# Replacements in a minibinder against an IrrE N-terminal-like domain protein

The target is an IrrE N-terminal-like domain-containing protein from Carnobacteriaceae, possibly one domain of it: MVTNNNVKNNVIPFLIAKEKGIEVLYVSFGKTPLGETVYFKDETLILLNDSLANKNKRYFVMAHELYHALEHLEMSAYYTNQRHGKGKYEREANLFAGHLMIKLYQDVFGFLPESVQVLKDSYGVPIDLKDDLISSTRRVNKQ

The starting design is a 77-residue minibinder: MARYAKFNMSGRVTVRFRGKTWRLKIVAFEFKGGWLAHVHYRSDEDPEFDAAAVDVENPEEKTMEEVAREILEAILQ

This is the structural model for those sequences.
Amino acid sequence: MVTNNNVKNNVIPFLIAKEKGIEVLYVSFGKTPLGETVYFKDETLILLNDSLANKNKRYFVMAHELYHALEHLEMSAYYTNQRHGKGKYEREANLFAGHLMIKLYQDVFGFLPESVQVLKDSYGVPIDLKDDLISSTRRVNKQ
Amino acid sequence: MARYAKFNMSGRVTVRFRGKTWRLKIVAFEFKGGWLAHVHYRSDEDPEFDAAAVDVENPEEKTMEEVAREILEAILQ
Repeated sequence: MVTNNNVKNNVIPFLIAKEKGIEVLYVSFGKTPLGETVYFKDETLILLNDSLANKNKRYFVMAHELYHALEHLEMSAYYTNQRHGKGKYEREANLFAGHLMIKLYQDVFGFLPESVQVLKDSYGVPIDLKDDLISSTRRVNKQ
Repeated sequence: MARYAKFNMSGRVTVRFRGKTWRLKIVAFEFKGGWLAHVHYRSDEDPEFDAAAVDVENPEEKTMEEVAREILEAILQ
């Protein structure tokens, strides 16, 4: 359990998905992928590799897929702007997930994380996002 | 929070279908009283995989090749 009962549902990606009616399932993918957002009829699903169960990394992966699911729900209202270029949205998904994990960390602990490494240890944020997220950590805020 | 899906089939398969060689990665699981297959697929003429989700009938009674052909039939109509 997080030690702070004030953790908001809007920063926990699994609870955001529940609130939005997005079903989340662990499936046997093998080694890859770690996660996938799936559109089926009028349903939006997030599939997580079952290797992630009980691992801190499930939070970053879930947050990443949540970005895709939320973007799809917005775009499906228009039917016209479905993007195939996954690389364009993968950077946005990583940034969304990284910032959401910072908010989650802050809600749990009451202060900003010291570094991106702390986010990697807590929630599985990839270290290669360091340059993108460093301005939102305590290390930069003291400069 | 998240729950486990039931799986009968997960794997990769290559099949001939409508004059092309297709590569598929299939995950089939129970969903809302039926079977949903999530698939990444490409033909030998296309350098990139596409993704789709389709209903599959009784995948536990079929080979991976049979499921793959059923999936391609549904996708390519």

The site consists mostly of target strands. The binder's N-terminal loop runs alongside one of them, with R3 and A5 forming backbone hydrogen bonds to target Y26. The binder's second and third strands cover a hydrophobic patch that includes target L25, V27, F29, V38, F40, L45 and L47, bordered by the charged target residues E23, E36, K41 and E43.

All structures and effects on binding here are computed by a model, not measured. Each candidate is built on the running best, initially the starting design, and compared with it.

## A51I

Binder A51, on the fourth strand, has no consistent contact with the target. Replacing it with isoleucine leaves computed binding about the same, and alanine stays. The larger side chain only grazes target E36, while binder H40 loses its hydrogen bond to that glutamate. A hydrophobic group probably has little to gain beside a carboxylate.

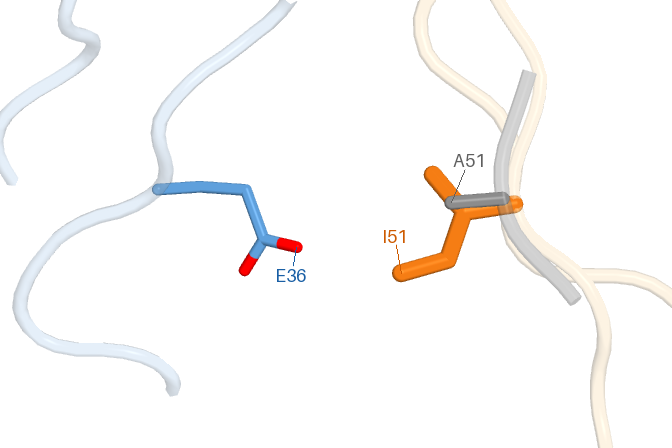
Binder A51I near target E36, with the old side chain in gray, the new one in orange and target residues in blue. In every panel, a dashed line is a polar contact in that particular model; a bond that most other predictions lack is treated as absent in the text.

## F29D and K32M

Binder F29, on the second strand, rests on target L25, V27 and L47, and binder K32 forms a salt bridge from a loop to target E43. They become aspartate and methionine. The pair is expected to reduce affinity greatly and is dropped. The model can no longer place the binder reliably. Burying a charge among aliphatic side chains is a likely cause, although the salt bridge is removed too and the effects cannot be separated.

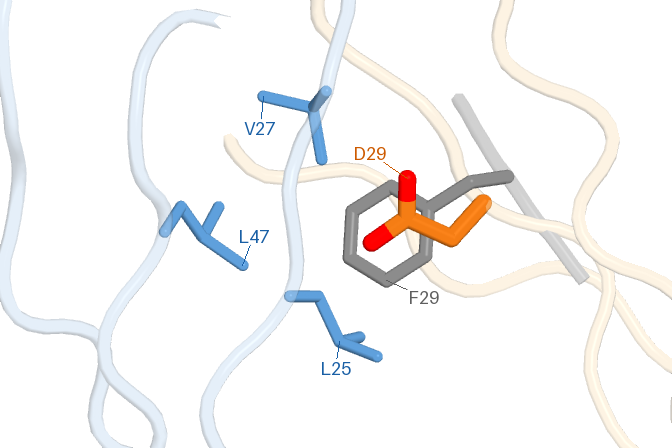
F29D laid onto the earlier design's pose, with target L25, V27 and L47.

## S10Q

On the binder's first strand, S10 hydrogen-bonds to the backbone of target S28. With glutamine there, predicted affinity is essentially unchanged, so the running best keeps serine. Q10 makes the same bond, which suggests that either polar side chain can serve. Elsewhere, binder K32 gains a salt bridge to target E23, and binder V27 loses its packing.

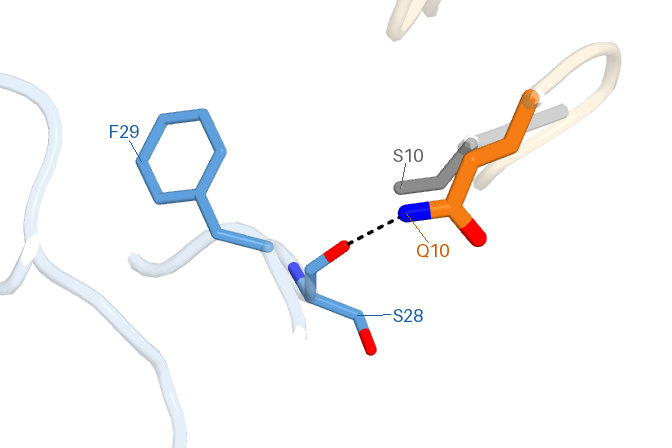
S10Q beside target S28 and F29.

## K25N

This candidate puts asparagine in place of binder K25, a second-strand residue that hydrogen-bonds to the backbone of target T32. Computed binding holds roughly level, and the replacement is not kept. The shorter N25 has no lasting target contact, so the lysine's bond seems to be worth little.

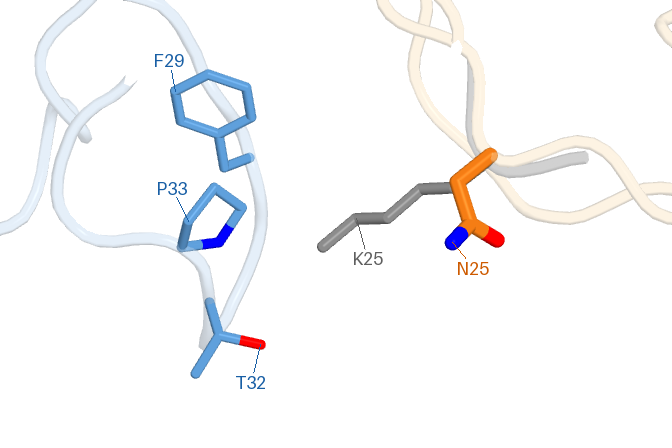
K25N with target F29, T32 and P33.

## R3V

Besides its backbone bond to target Y26, binder R3 forms a salt bridge with target E23 and leans on target L25. Valine at this loop position is expected to leave affinity much as it is, and arginine remains. V3 gives up the salt bridge and the packing but retains the backbone bond, suggesting that the main chain matters more here than the charge.

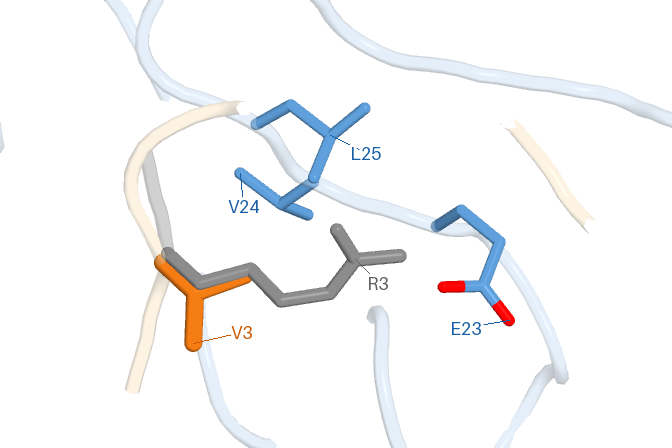
R3V alongside target E23, V24 and L25.

## R3G and A5L

Both binder loop residues that pair with the backbone of target Y26 change together, R3 to glycine and A5 to leucine. Computed binding goes down, and neither replacement is carried forward. No dependable bound arrangement emerges. Glycine may loosen the loop, or leucine may crowd it against the target strand, but this candidate cannot distinguish the two.

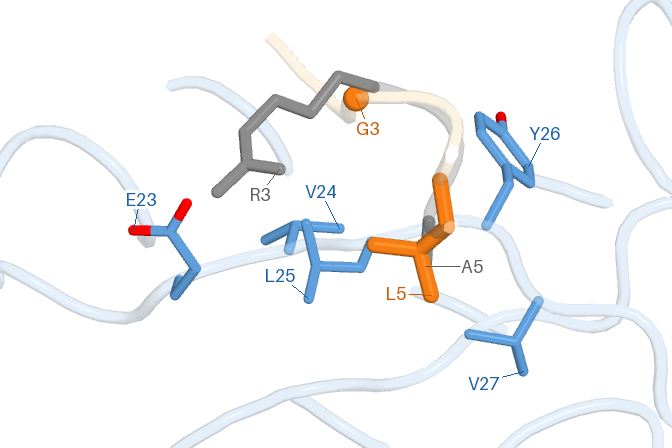
R3G and A5L along target residues E23 to V27.

## F31G

Binder F31, on the second strand, lies against target E23, L25 and L45. Cutting it back to glycine is expected to reduce affinity, so phenylalanine stays. The binder's position on the target becomes uncertain. Glycine leaves nothing to cover the two leucines and tends to destabilize strands, and either effect could account for the loss.

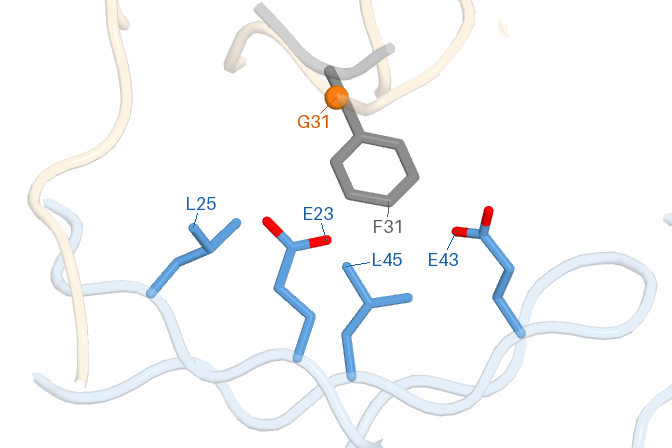
F31G with target E23, L25, E43 and L45.

## K25H

Histidine now replaces binder K25, the lysine that reaches the backbone of target T32. Computed binding goes up, and this candidate becomes the running best. H25 brushes target F29, T32 and P33, while binder F31 and K32 gain packing against target E43. A compact ring may suit this target loop better than lysine or asparagine does, though such light contacts explain the gain only in part.

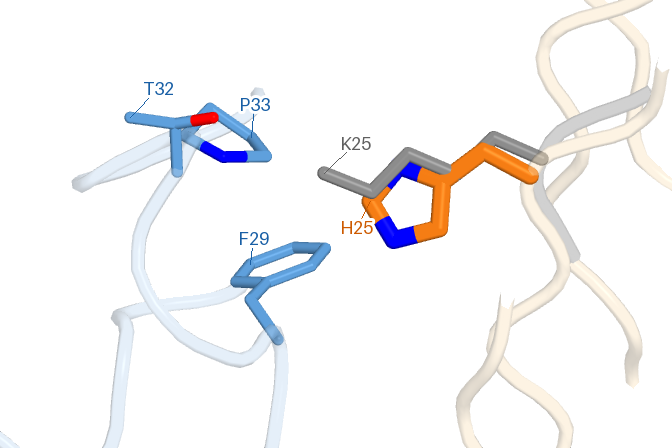
K25H next to target F29, T32 and P33.

## E48N

In the new running best, binder loop residue E48 forms a salt bridge with target K86. Changing it to asparagine makes no clear difference to predicted affinity, and glutamate is retained. N48 loses the bridge and finds no other steady partner. The ion pair probably contributes little, as is common where water competes for the charges.

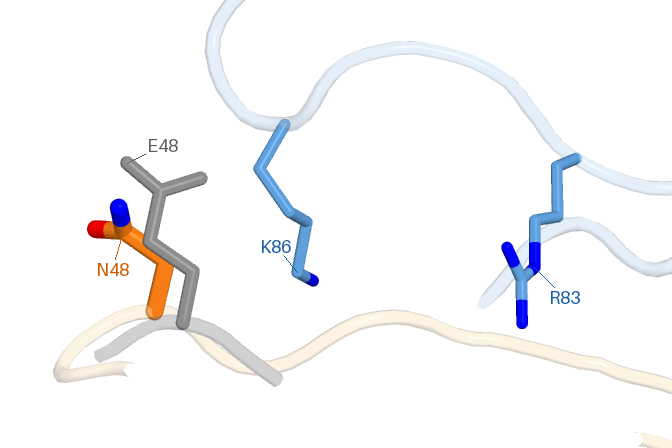
E48N with target R83 and K86.

## A5L

Binder A5, whose backbone pairs with target Y26, becomes leucine, this time with R3 intact. Computed binding falls sharply, and the candidate is discarded. L5 packs against target L25, but its backbone bond to target Y26 is gone, as is the bond from binder S10 to target S28. The bulkier side chain likely pushes the loop off the target strand, a cost that the hydrophobic contact does not repay.

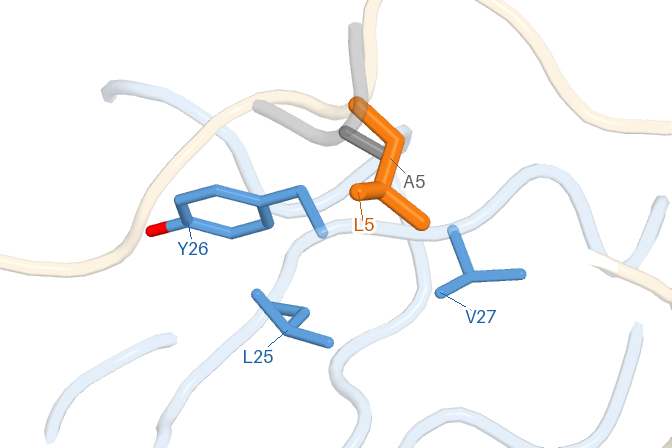
A5L beside target L25, Y26 and V27.

## Y4F

Y4, in the binder's N-terminal loop, lies on target Y26 and D50 in the running best. Phenylalanine removes only its hydroxyl. The replacement is expected to enhance affinity and joins K25H in the running best. F4 keeps both contacts and also touches target A53, as tyrosine does in the starting design. The less polar ring may settle there more easily, with no hydroxyl to strip of water.

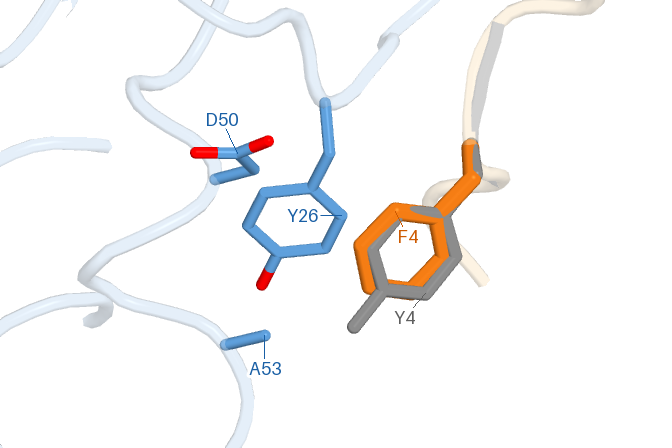
Y4F among target Y26, D50 and A53.

## A51I on the Y4F, K25H background

Binder A51 still has no regular partner on the target, and isoleucine again replaces it. This time computed binding goes down, so alanine stays. As before, I51 just skims target E36. The contacts do not explain why the same replacement is neutral in one background and costly in another.

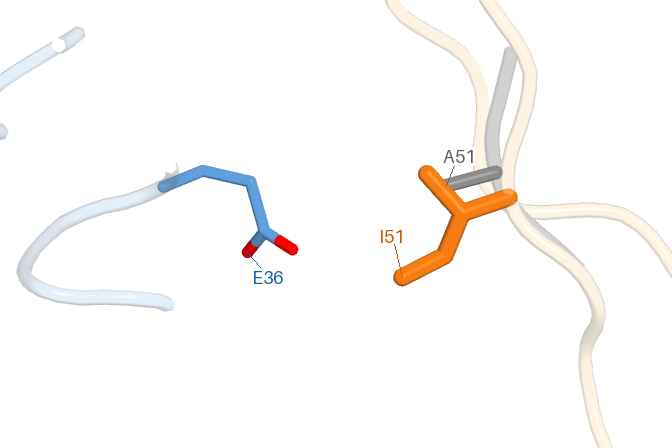
A51I and its neighbor, target E36.

## F31Y

Binder F31 now sits against target E23, E43 and L45, and tyrosine adds a hydroxyl to its ring. No appreciable change in affinity is expected, and the running best stands. Y31 preserves the packing and donates a hydrogen bond to target E43. That bond may merely compensate for those that both groups would otherwise make with water.

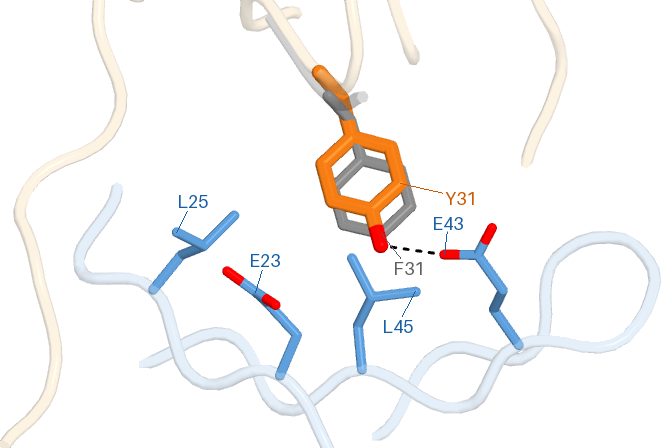
F31Y with target E23, L25, E43 and L45.

## H38Y and A52N

Binder H38, on the third strand, contacts target F29, E36, V38 and L47, while binder A52, on the fourth, has no stable contact. They become tyrosine and asparagine. Together they raise computed binding, and both enter the running best.

Y38 meets the same residues as histidine, and N52 remains without a partner. Elsewhere, binder A5 gains packing on target L25, binder F7 meets target S28, and binder R12 bonds to the backbone of target T32. Binder H40, A53 and D55 lose their respective links to target E36, F40 and K41. The larger ring plausibly fills the mostly hydrophobic site better and shifts how the binder sits, but neither replacement is tested alone, so the gain belongs to the pair.

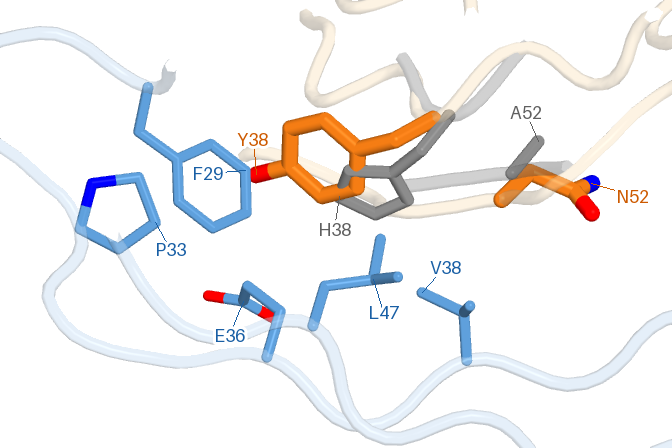
H38Y and A52N with target F29, P33, E36, V38 and L47.

## F31Y on the H38Y, A52N background

Tyrosine again replaces binder F31, which still touches target E23, E43 and L45. Computed binding stays about where it is, and phenylalanine is kept. Y31 hydrogen-bonds to target E43 once more and trades contact with target E23 for target L25. Taken with the glycine result, this suggests that the ring matters and the hydroxyl is optional.

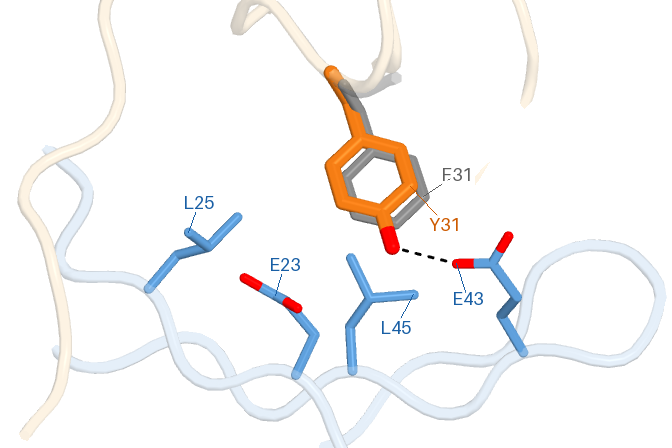
F31Y among target E23, L25, E43 and L45.

## G34L

G34, on the binder's third strand, makes no persistent contact with the target. Leucine in its place has little effect on predicted affinity and is not adopted. L34 does reach target F40. Binder L36 and D55 already lie against that ring, so further cover may add little.

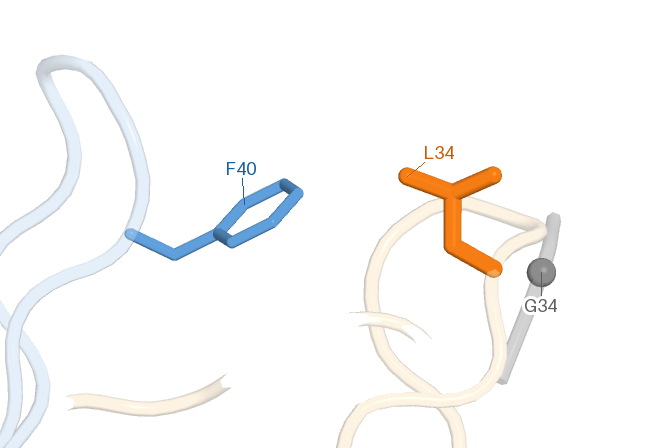
G34L near target F40.

## H40R

Binder H40, on the third strand, no longer has a steady target contact in the running best. Exchanging it for arginine is expected to reduce affinity, and histidine stays. Despite their opposite charges, R40 hardly reaches target E36. Binder Y38 bonds to that glutamate and binder D55 regains its bridge to target K41, but binder A5 loses its packing on target L25 and binder R12 its bond to target T32. The long side chain may shift the binder into a less favorable position.

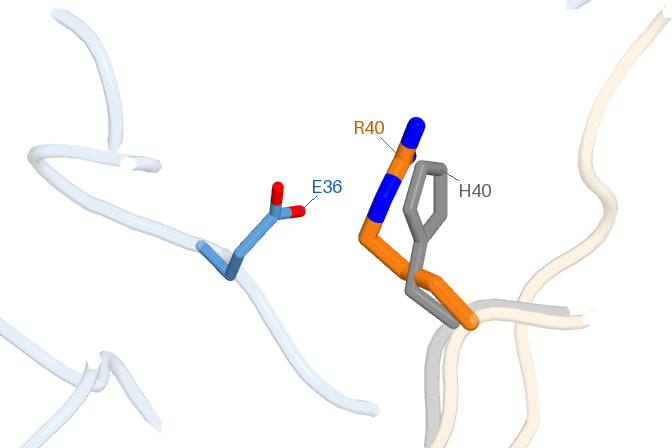
H40R beside target E36.

## D55M

Methionine replaces binder D55, a fourth-strand residue resting on target F40. Computed binding goes down, so the running best keeps aspartate. M55 touches the same ring. New bonds link binder N8 to target S28 and binder Y38 to target E36, while the packing of binder A5 and F7 and the bond from binder R12 disappear. The cost may lie in this rearrangement, or in removing a negative charge near target K41.

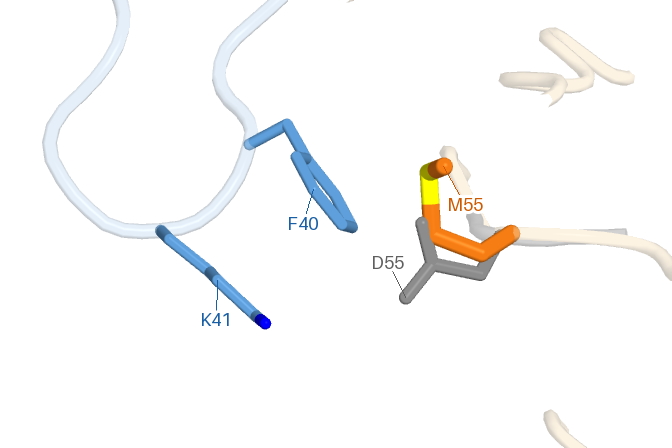
D55M with target F40 and K41.

## V27I

Binder V27, on the second strand, nestles against target V27 and F29, and isoleucine enlarges it by one carbon. A reduction in affinity is expected, and valine remains. I27 has the same partners, but binder A5, F7 and A53 lose packing, while binder N8 and S10 gain some around target S28. The spot is probably already full, so even a little extra bulk displaces other parts of the interface.

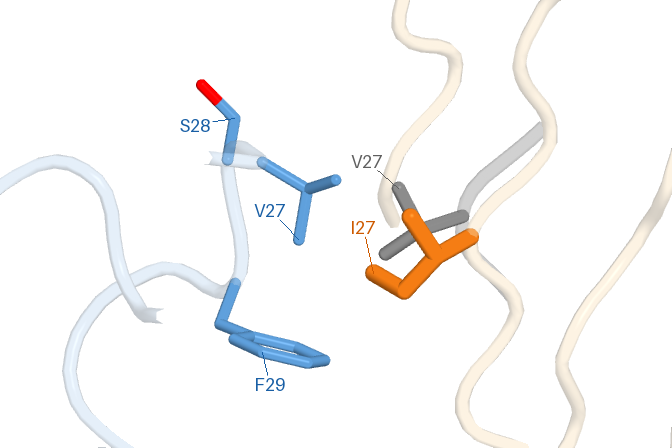
Binder V27I against target V27, S28 and F29.

## The final design: Y4F, K25H, H38Y and A52N

The overall best design has this sequence: MARFAKFNMSGRVTVRFRGKTWRLHIVAFEFKGGWLAYVHYRSDEDPEFDANAVDVENPEEKTMEEVAREILEAILQ

Its computed binding is far above that of the starting design, and its interface is predicted with confidence. In this complex, binder H25 packs against target F29 and hydrogen-bonds to its backbone.

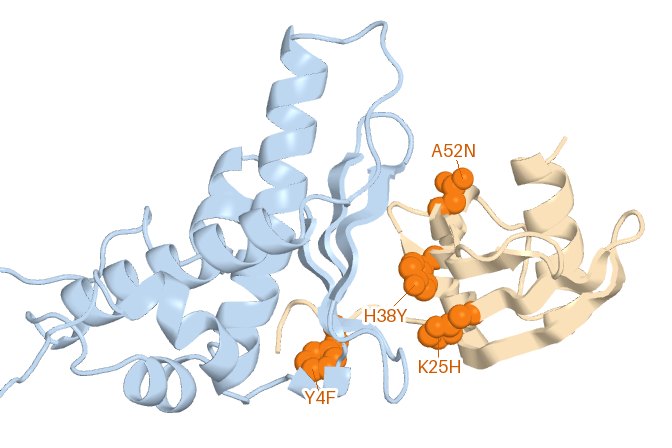
The whole final complex, with the target in pale blue, the binder in pale orange and the side chains that differ from the start as orange spheres.

## What this target wants from a binder

The predictions favor an N-terminal loop whose backbone pairs with target Y26 through binder positions 3 and 5. Position 3 accepts arginine or valine, whereas position 5 does much better with a small alanine than with leucine. Between them, phenylalanine is preferred to tyrosine against target Y26, D50 and A53. Serine or glutamine at binder position 10 can bond to the backbone of target S28.

Over the hydrophobic patch, the predictions favor closely fitting nonpolar and aromatic binder residues: valine at 27, phenylalanine at 29, and phenylalanine or tyrosine at 31, with L36 covering target F40. Histidine is the best residue tried at 25, and tyrosine at 38 is favored in combination with asparagine at 52.

The replacements to avoid, by these predictions, are added bulk at binder positions 5 and 27, glycine at 31, the F29D and K32M pair, arginine at 40 and methionine at 55. Isoleucine at 51 is neutral at best. At the rim, losing the salt bridge at binder position 3 or 48, or adding a hydrogen bond at 31, hardly moves computed binding, so backbone pairing and fit over the patch appear to deserve priority.